Client: What is the target, and where does the binder sit?

Consultant: It is the alpha subunit of archaeal prefoldin, a chaperone that holds unfolded proteins. The site spans its N-terminal tip, the helix that follows and the neighbouring C-terminal helix.

Client: The target sequence is: MGMSEDEMRKLAYEMSFYRSQAAEMERQNAMVQQLLEENSATTKALESLGGISKETMFSVGSGVFIKGKATDEKRVLVEIGSHIIAEKTVEEAKALLAEKKKELSKAAAELSASMAEASRRMGDVEARAAALQK

The starting design, an 80-residue minibinder, is: SSLREMLAALIAAIRALDAGDPEEAERIMRDFVENTDNPRRADLARDIYDVLPNATPREREILRKLFERQLERELAEEAA

This is the structural model for those sequences.
């Protein structure tokens, strides 16, 4: 029992396709997890904002921090769209973060399901390869 | 026998890729494609080879074993 030319071509392409698909899903999953971590850290920072005169560190990017004090412990500025910043209470900002966390968690669950499906399909390709070796 | 030659070339190209010699893999495949008088085999060889350099070693191993098994079948049929 031999492997046809069409089956040889199909197996090679399917391996490449599902590998590429899995790699993309892993990148997307890493991004979602990073956003969840940032969401949690921001929520915690807002919960700790109760000492307006208290010196703390503010990230300005690339691992650089400046020391400073929050001038307002009850109101924050939130980016709510592309280049749109709104003033919100801390409570309103936490509600927005909670809503975003829910959206990110749903995206993570959907991505996990898609990754499981891609794994199953690669397993099917490997099973077909094993059967063709007979 | 162009199928046998294609399979042998693909097996050797995979071994060259796994040995870290992609220029040898390219030479092997070019020699087969340029020297075969079977355009269907040339097309098949190109299509399969296109996925090999970016494949993982595990994926190349799976394909190499399939090609080795198929080469064994072709040789056995010719001997009978």
């Amino acid at each position: 029992m031999g492997m046809s030319e069409d089956e040889m071509r199909k197996l090679a392409y399917e391996m490449s396709f599902y590998r590429s698909q899995a790699a993309e899903m892993e990148r997307q999953n890493a991004m979602v997890q990073q956003l969840l971590e940032e969401n949690s850290a921001t929520t915690k920072a807002l919960e700790s904002l109760g000492g307006i005169s208290k010196e703390t560190m503010f990230s300005v990017g690339s691992g650089v921090f400046i020391k400073g004090k929050a001038t307002d412990e009850k109101r924050v500025l939130v980016e709510i769209g592309s280049h749109i910043i709104a003033e919100k209470t801390v409570e309103e900002a936490k509600a927005l973060l909670a809503e975003k966390k829910k959206e990110l968690s749903k995206a993570a669950a959907e991505l996990s399901a898609s990754m499981a499906e891609a794994s199953r399909r690669m397993g099917d390709v490997e099973a077909r390869a094993a059967a063709l070796q007979k | 026998s162009s199928l046998r030659e294609m399979l042998a070339a693909l097996i050797a190209a995979i071994r060259a890729l796994d040995a870290g010699d992609p220029e040898e893999a390219e030479r092997i495949m070019r020699d087969f494609v340029e020297n075969t008088d079977n355009p269907r085999r040339a097309d098949l060889a190109r299509d399969i080879y296109d996925v090999l350099p970016n494949a993982t070693p595990r994926e190349r191993e799976i394909l190499r074993k399939l090609f080795e098994r198929q080469l064994e079948r072709e040789l056995a049929e010719e001997a009978a």

How do they meet?

Consultant: Mainly through binder helices 3 and 4, which cover the target's Met3, Met8 and Met15 and form salt bridges with its Glu5, Arg9 and Arg19. Every structure and binding effect here is computed, not measured.

Client: What happens with the binder's Ile62 to Phe?

Consultant: It is predicted to bind better, and becomes the running best. On helix 4, isoleucine lies against the target's Met15 and Glu126; phenylalanine rests on Glu126 and Ala129. The larger ring probably fills the space beside the C-terminal helix more fully.

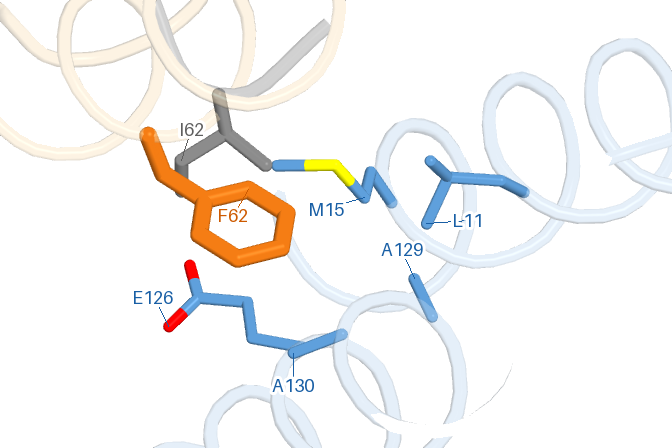
Ile62 to Phe near the target's Met15, Glu126 and Ala129, with the old side chain gray, the new one orange and target residues blue. Only one of the repeated predictions is pictured each time, with dashes for its possible hydrogen bonds; a bond that most other predictions lack is treated as absent in the text.

Client: And Arg58 to Glu with Leu66 to Ile?

Consultant: That design is predicted to bind worse. Both sit on helix 4. Ile66 keeps leucine's contacts with the target's Met3, Leu11, Ala129 and Gln133, but Glu58 loses arginine's salt bridge to the target's Glu126. Putting like charges together is the likelier cause.

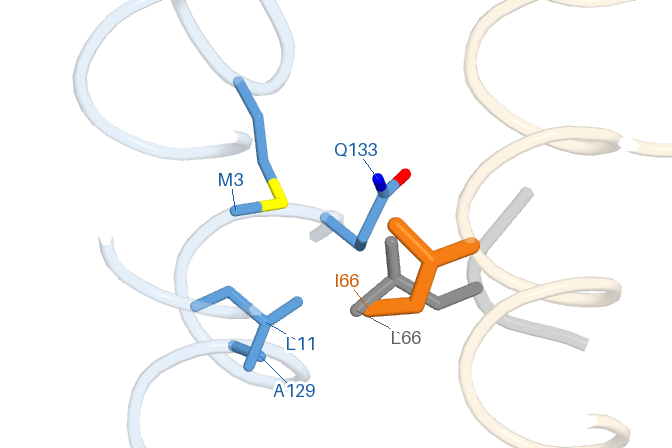
Leu66 to Ile, with the target's Met3, Leu11, Ala129 and Gln133.

Client: What about Arg41 to Asn with Arg69 to Glu?

Consultant: Predicted binding is far worse, and the model cannot place the binder reliably. Arg41 on helix 3 had a salt bridge to the target's Glu5, and Arg69 on helix 4 a hydrogen bond to its Gln133. Either loss could matter.

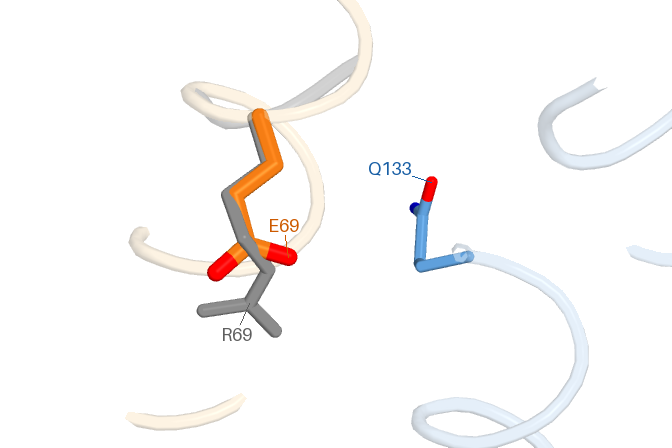
Arg69 to Glu beside the target's Gln133.

Client: Glu59 to Tyr with Arg69 to Asn?

Consultant: This is predicted to bind far worse, with no dependable arrangement of the chains. Glu59 on helix 4 lay against the target's Met15 and paired with its Arg19. Tyrosine lacks that charge, and asparagine may be too short to reach Gln133; their effects cannot be separated.

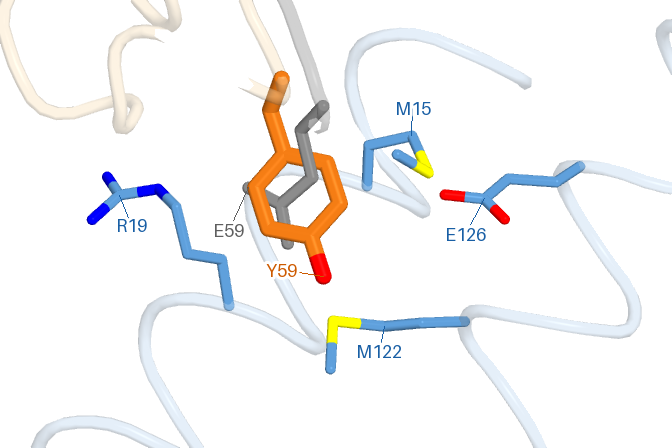
Glu59 to Tyr near the target's Met15 and Arg19.

Client: How about Leu44 to Ala with Glu59 to Gln?

Consultant: The pair is predicted to bind worse. On helix 3, Leu44 covers the target's Glu5 and Arg9, whereas alanine reaches only Glu5. Gln59 touches Met15 and Arg19 but forms no salt bridge. Lost packing and lost charge may both contribute.

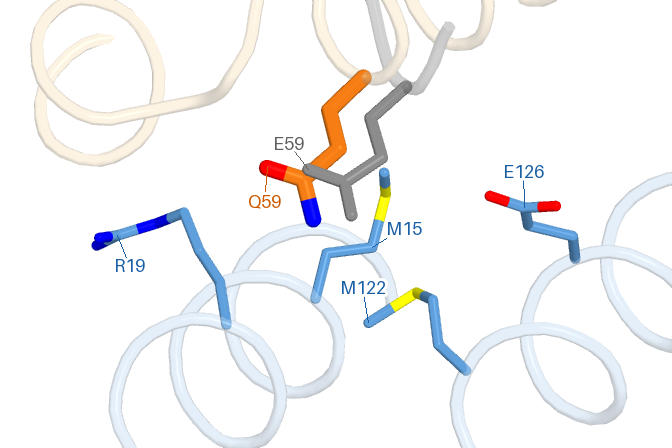
Glu59 to Gln, with the target's Met15 and Arg19.

Client: Asp47 to Ser with Leu66 to Val?

Consultant: Predicted binding is about the same, so the running best stands. Position 47 on helix 3 trades a salt bridge to the target's Arg9 for hydrogen bonds to Arg9 and Tyr13, which may compensate. Val66 keeps only Gln133 as a partner, including a hydrogen bond from the binder's backbone.

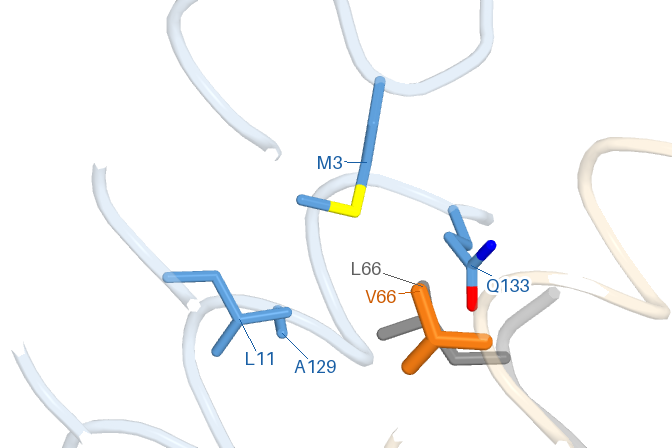
Leu66 to Val near the target's Met3, Leu11, Ala129 and Gln133.

Client: What does Leu66 to Ile do alone?

Consultant: It is predicted to bind about as well. Isoleucine still meets the target's Leu11, Ala129 and Gln133, though Met3 and the backbone hydrogen bond drop away. This points to Arg58 to Glu as the costly change in the earlier pair.

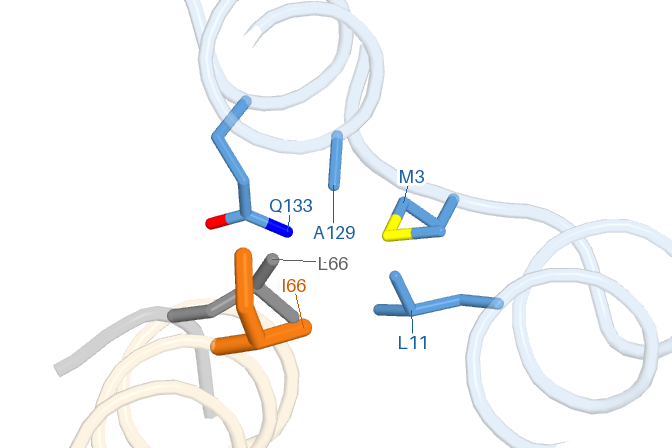
Leu66 to Ile among the target's Met3, Leu11, Ala129 and Gln133.

Client: Next, Leu3 to Ala with Leu44 to Glu?

Consultant: The design is predicted to bind far worse, and its position on the target becomes uncertain. Leu3 on helix 1 only grazed the target's Met8, though it may support the binder's fold. Glu44 would put a negative charge by the target's Glu5 where leucine fitted, making it the stronger suspect.

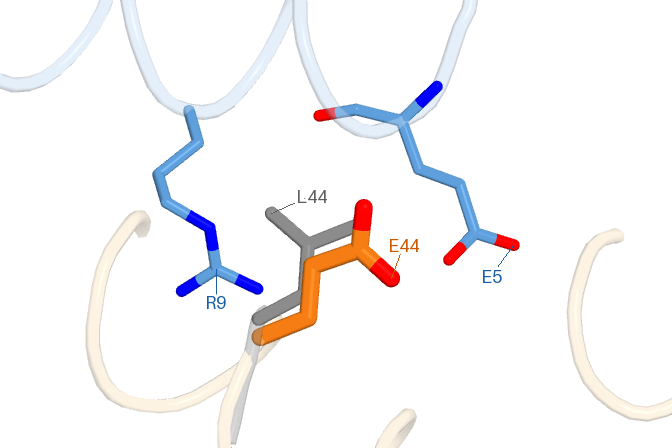
Leu44 to Glu, laid onto the earlier design's pose, by the target's Glu5 and Arg9.

Client: Thr56 to Val with Glu59 to Asp?

Consultant: Together they are predicted to bind worse. Val56, in the loop before helix 4, leans on the target's Arg19, which threonine hardly reached, and Asp59 keeps the salt bridge. The binder's Leu63 loses Leu11 and its Leu66 loses Ala129, so helix 4 may shift, but the contacts give no clear cause.

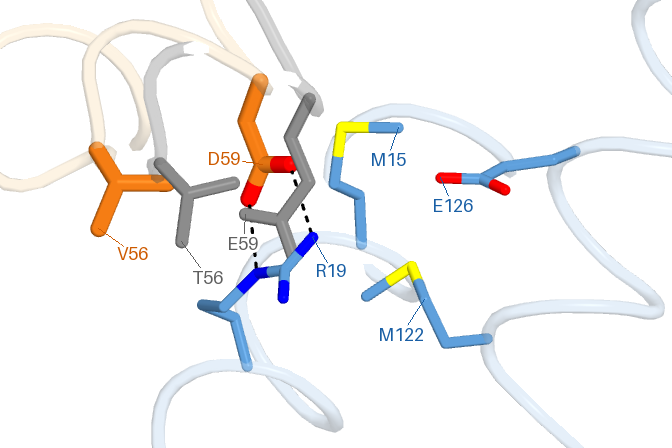
Glu59 to Asp and Thr56 to Val near the target's Met15 and Arg19.

Client: And Arg69 to Lys?

Consultant: No real difference in binding is predicted. Lysine rests against the target's Gln133 without arginine's hydrogen bond. That bond seems dispensable, at least while the side chain stays long and positive.

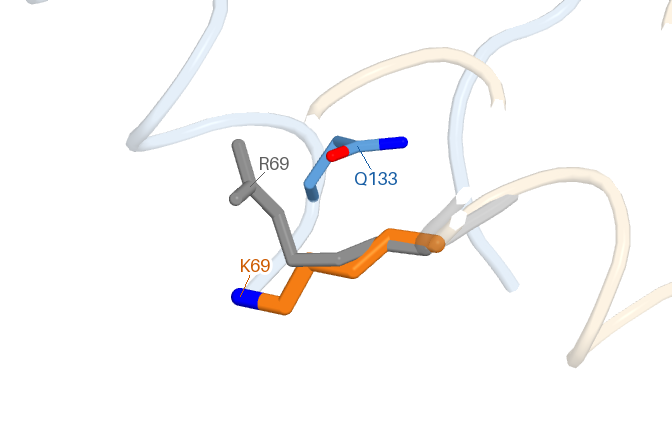
Arg69 to Lys next to the target's Gln133.

Client: What about Phe62 to Arg?

Consultant: It is predicted to bind far worse, leaving no trustworthy model of the complex. The ring lay against the target's Glu126 and Ala129. Arginine might seem a match for Glu126, but Leu11, Met15 and Ala129 make the surroundings largely nonpolar, probably a poor place to bury a charge.

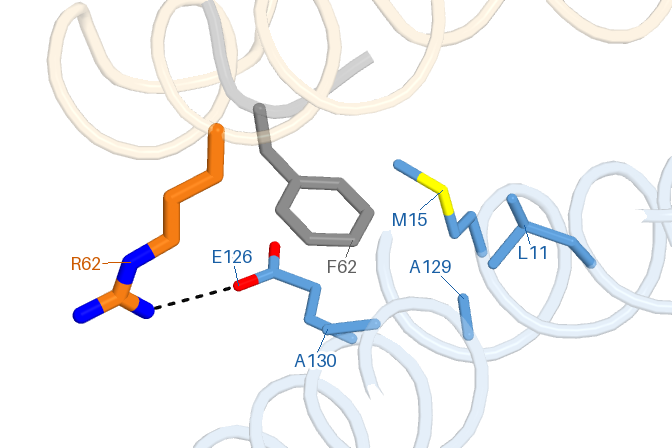
Phe62 to Arg amid the target's Leu11, Met15, Glu126 and Ala129.

Client: Ala55 to Phe with Gln70 to Glu?

Consultant: This design is predicted to bind better, and is the new running best, retaining Phe62. In the loop, Ala55 had no lasting contact, while phenylalanine spreads over the target's Met15, Ser16 and Arg19. On helix 4, Glu70 keeps glutamine's contact with Gly2 and hydrogen bond to the Met3 backbone, and adds a bond to Gln133. Either change could supply the gain.

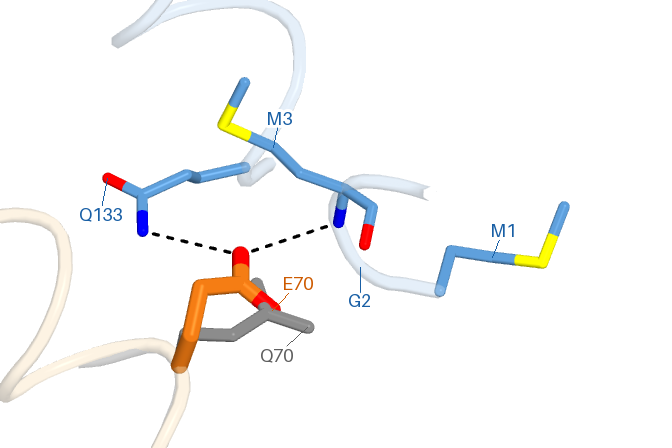
Gln70 to Glu, with the target's Gly2, Met3 and Gln133.

Client: Then Phe62 to Ile with Arg73 to Lys?

Consultant: The prediction is worse binding. Phe62 now touches the target's Leu11, Met15, Glu126 and Ala129, and isoleucine gives up Leu11 and Ala129. Further along helix 4, Lys73 loses arginine's contacts with Gly2 and the Gln133 backbone, and hydrogen bonds to the Met1 backbone. The earlier gain from Phe62 suggests the missing ring matters.

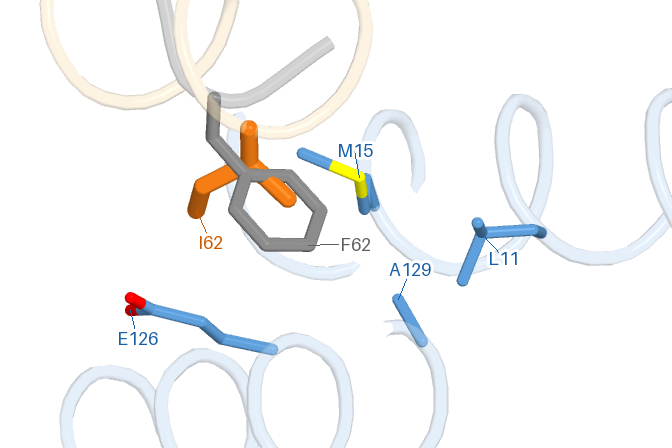
Phe62 to Ile near the target's Leu11, Met15, Glu126 and Ala129.

Client: How does Asp43 to Asn fare?

Consultant: Predicted binding is essentially unchanged. Either side chain at this helix 3 position only brushes the target's Arg9, so the charge probably contributes little.

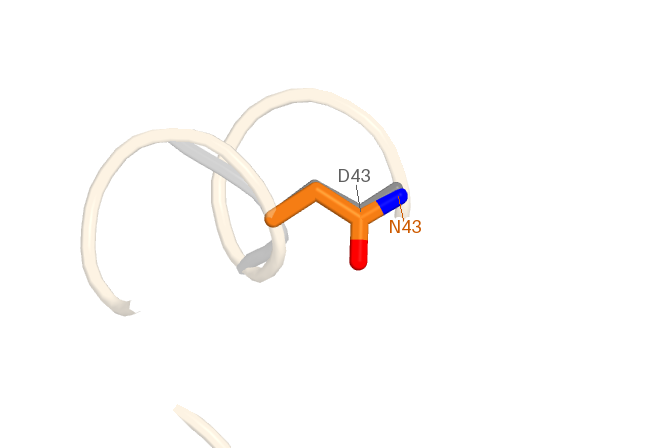
Asp43 to Asn, with no target residue close enough to be drawn.

Client: Leu66 to Thr?

Consultant: It is predicted to bind about the same. Threonine loses the target's Met3, Leu11 and Ala129 but keeps its contact and backbone hydrogen bond with Gln133. Leucine's nonpolar contacts apparently add little.

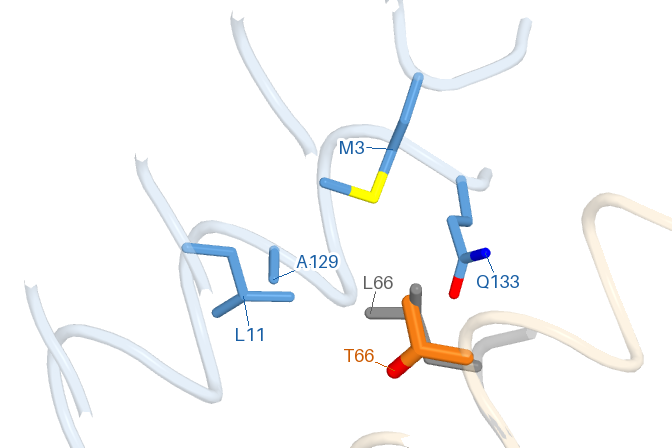
Leu66 to Thr, with the target's Met3, Leu11, Ala129 and Gln133.

Client: And Leu44 to Gln?

Consultant: That is predicted to bind far worse, with the binder's placement in doubt. Leucine lay against the target's Glu5 and Arg9, probably along their nonpolar stems. Glutamine is similar in size and uncharged, so polarity looks like the problem, which also fits the design carrying Glu44.

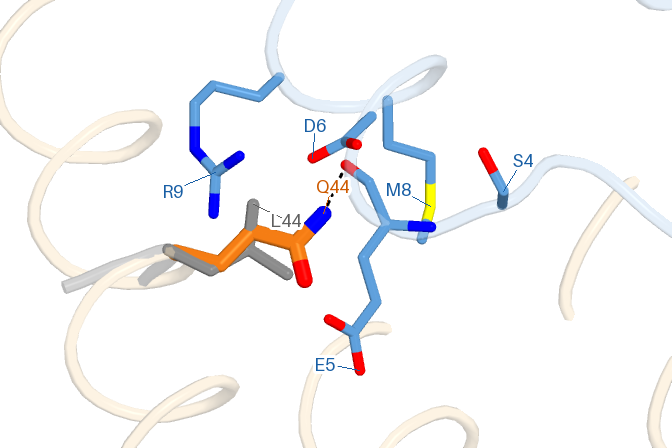
Leu44 to Gln near the target's Glu5, Met8 and Arg9.

Client: What of Leu66 to Arg with Glu70 to Gln?

Consultant: They are predicted to bind about as well as the running best. Arg66 leaves the target's Met3 and Leu11 but gains a side-chain hydrogen bond to Gln133, while Gln70 loses one. This hints that Phe55 supplied the earlier gain, although Arg66 may be compensating.

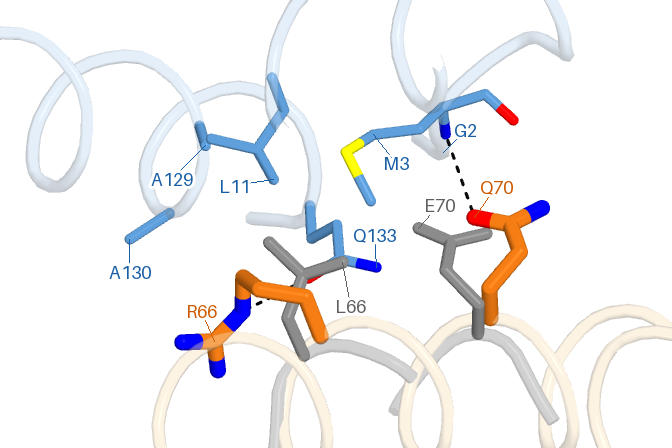
Leu66 to Arg and Glu70 to Gln near the target's Met3, Ala129 and Gln133.

Client: Leu66 to Ser with Arg73 to Lys?

Consultant: Predicted binding holds level. Ser66 keeps only the backbone hydrogen bond to the target's Gln133, which needs no particular side chain. Lys73 bonds to the Gln133 backbone as arginine did, but no longer covers Met1 and Gly2. Those lost contacts seem peripheral.

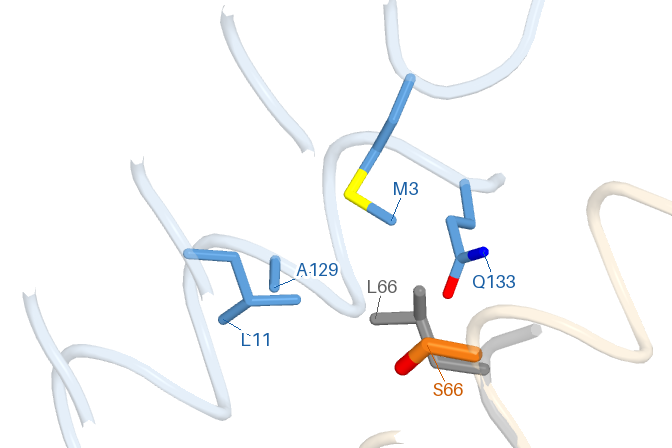
Leu66 to Ser by the target's Met3, Leu11, Ala129 and Gln133.

Client: And Arg73 to Lys alone?

Consultant: It too is predicted to bind about the same. Lysine again keeps the bond to the target's Gln133 backbone while releasing Met1 and Gly2. This implicates the loss of Phe62 in the design that paired Lys73 with Ile62.

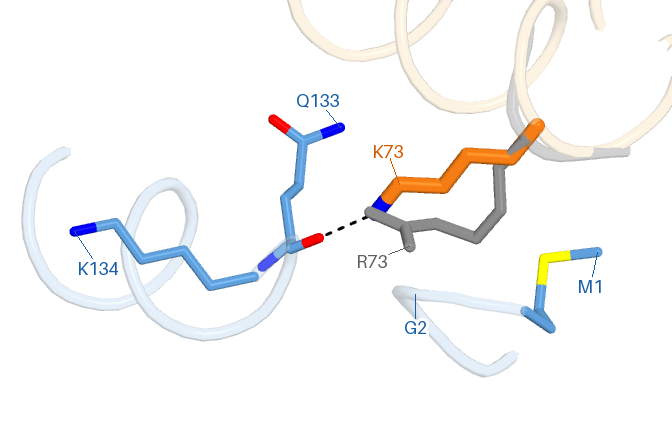
Arg73 to Lys, with the target's Met1, Gly2 and Gln133.

Client: Which design is best overall?

Consultant: The one combining Ile62 to Phe, Ala55 to Phe and Gln70 to Glu. It is predicted to bind far better than the start, with a confidently modelled interface.

Its sequence is: SSLREMLAALIAAIRALDAGDPEEAERIMRDFVENTDNPRRADLARDIYDVLPNFTPREREFLRKLFERELERELAEEAA

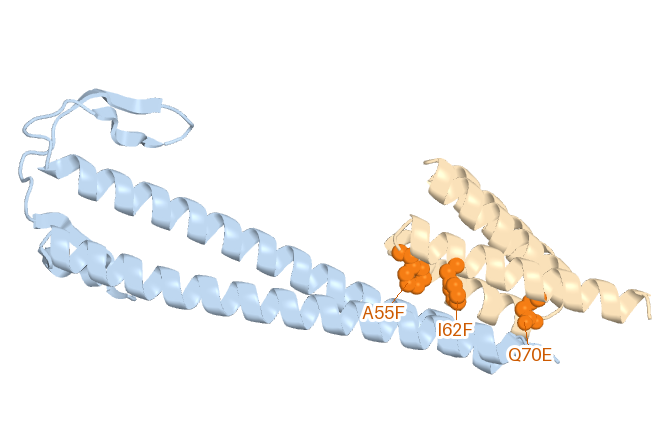
The whole final complex, with the target pale blue, the binder pale orange and the side chains that differ from the start as orange spheres.

Client: So what does this target want from a binder?

Consultant: The predictions favor an aromatic ring at binder position 62, against the target's Leu11, Met15 and Ala129, and leucine at 44, across Glu5 and Arg9. They also favor Phe55, over Met15, Ser16 and Arg19, together with Glu70, though neither is assessed alone.

Around these, they favor complementary charges: the binder's Arg58 for the target's Glu126, Glu59 for Arg19 and Arg41 for Glu5, all inferred from paired changes. Position 66 accepts nonpolar, polar and positive side chains, 69 and 73 accept lysine, and 43 accepts asparagine.

They argue against a polar side chain at 44, a positive charge or smaller side chain at 62, and an acid at 58. Every design that replaces Glu59, or puts anything but a positive residue at 69, is also predicted to bind worse, so those are safest conserved.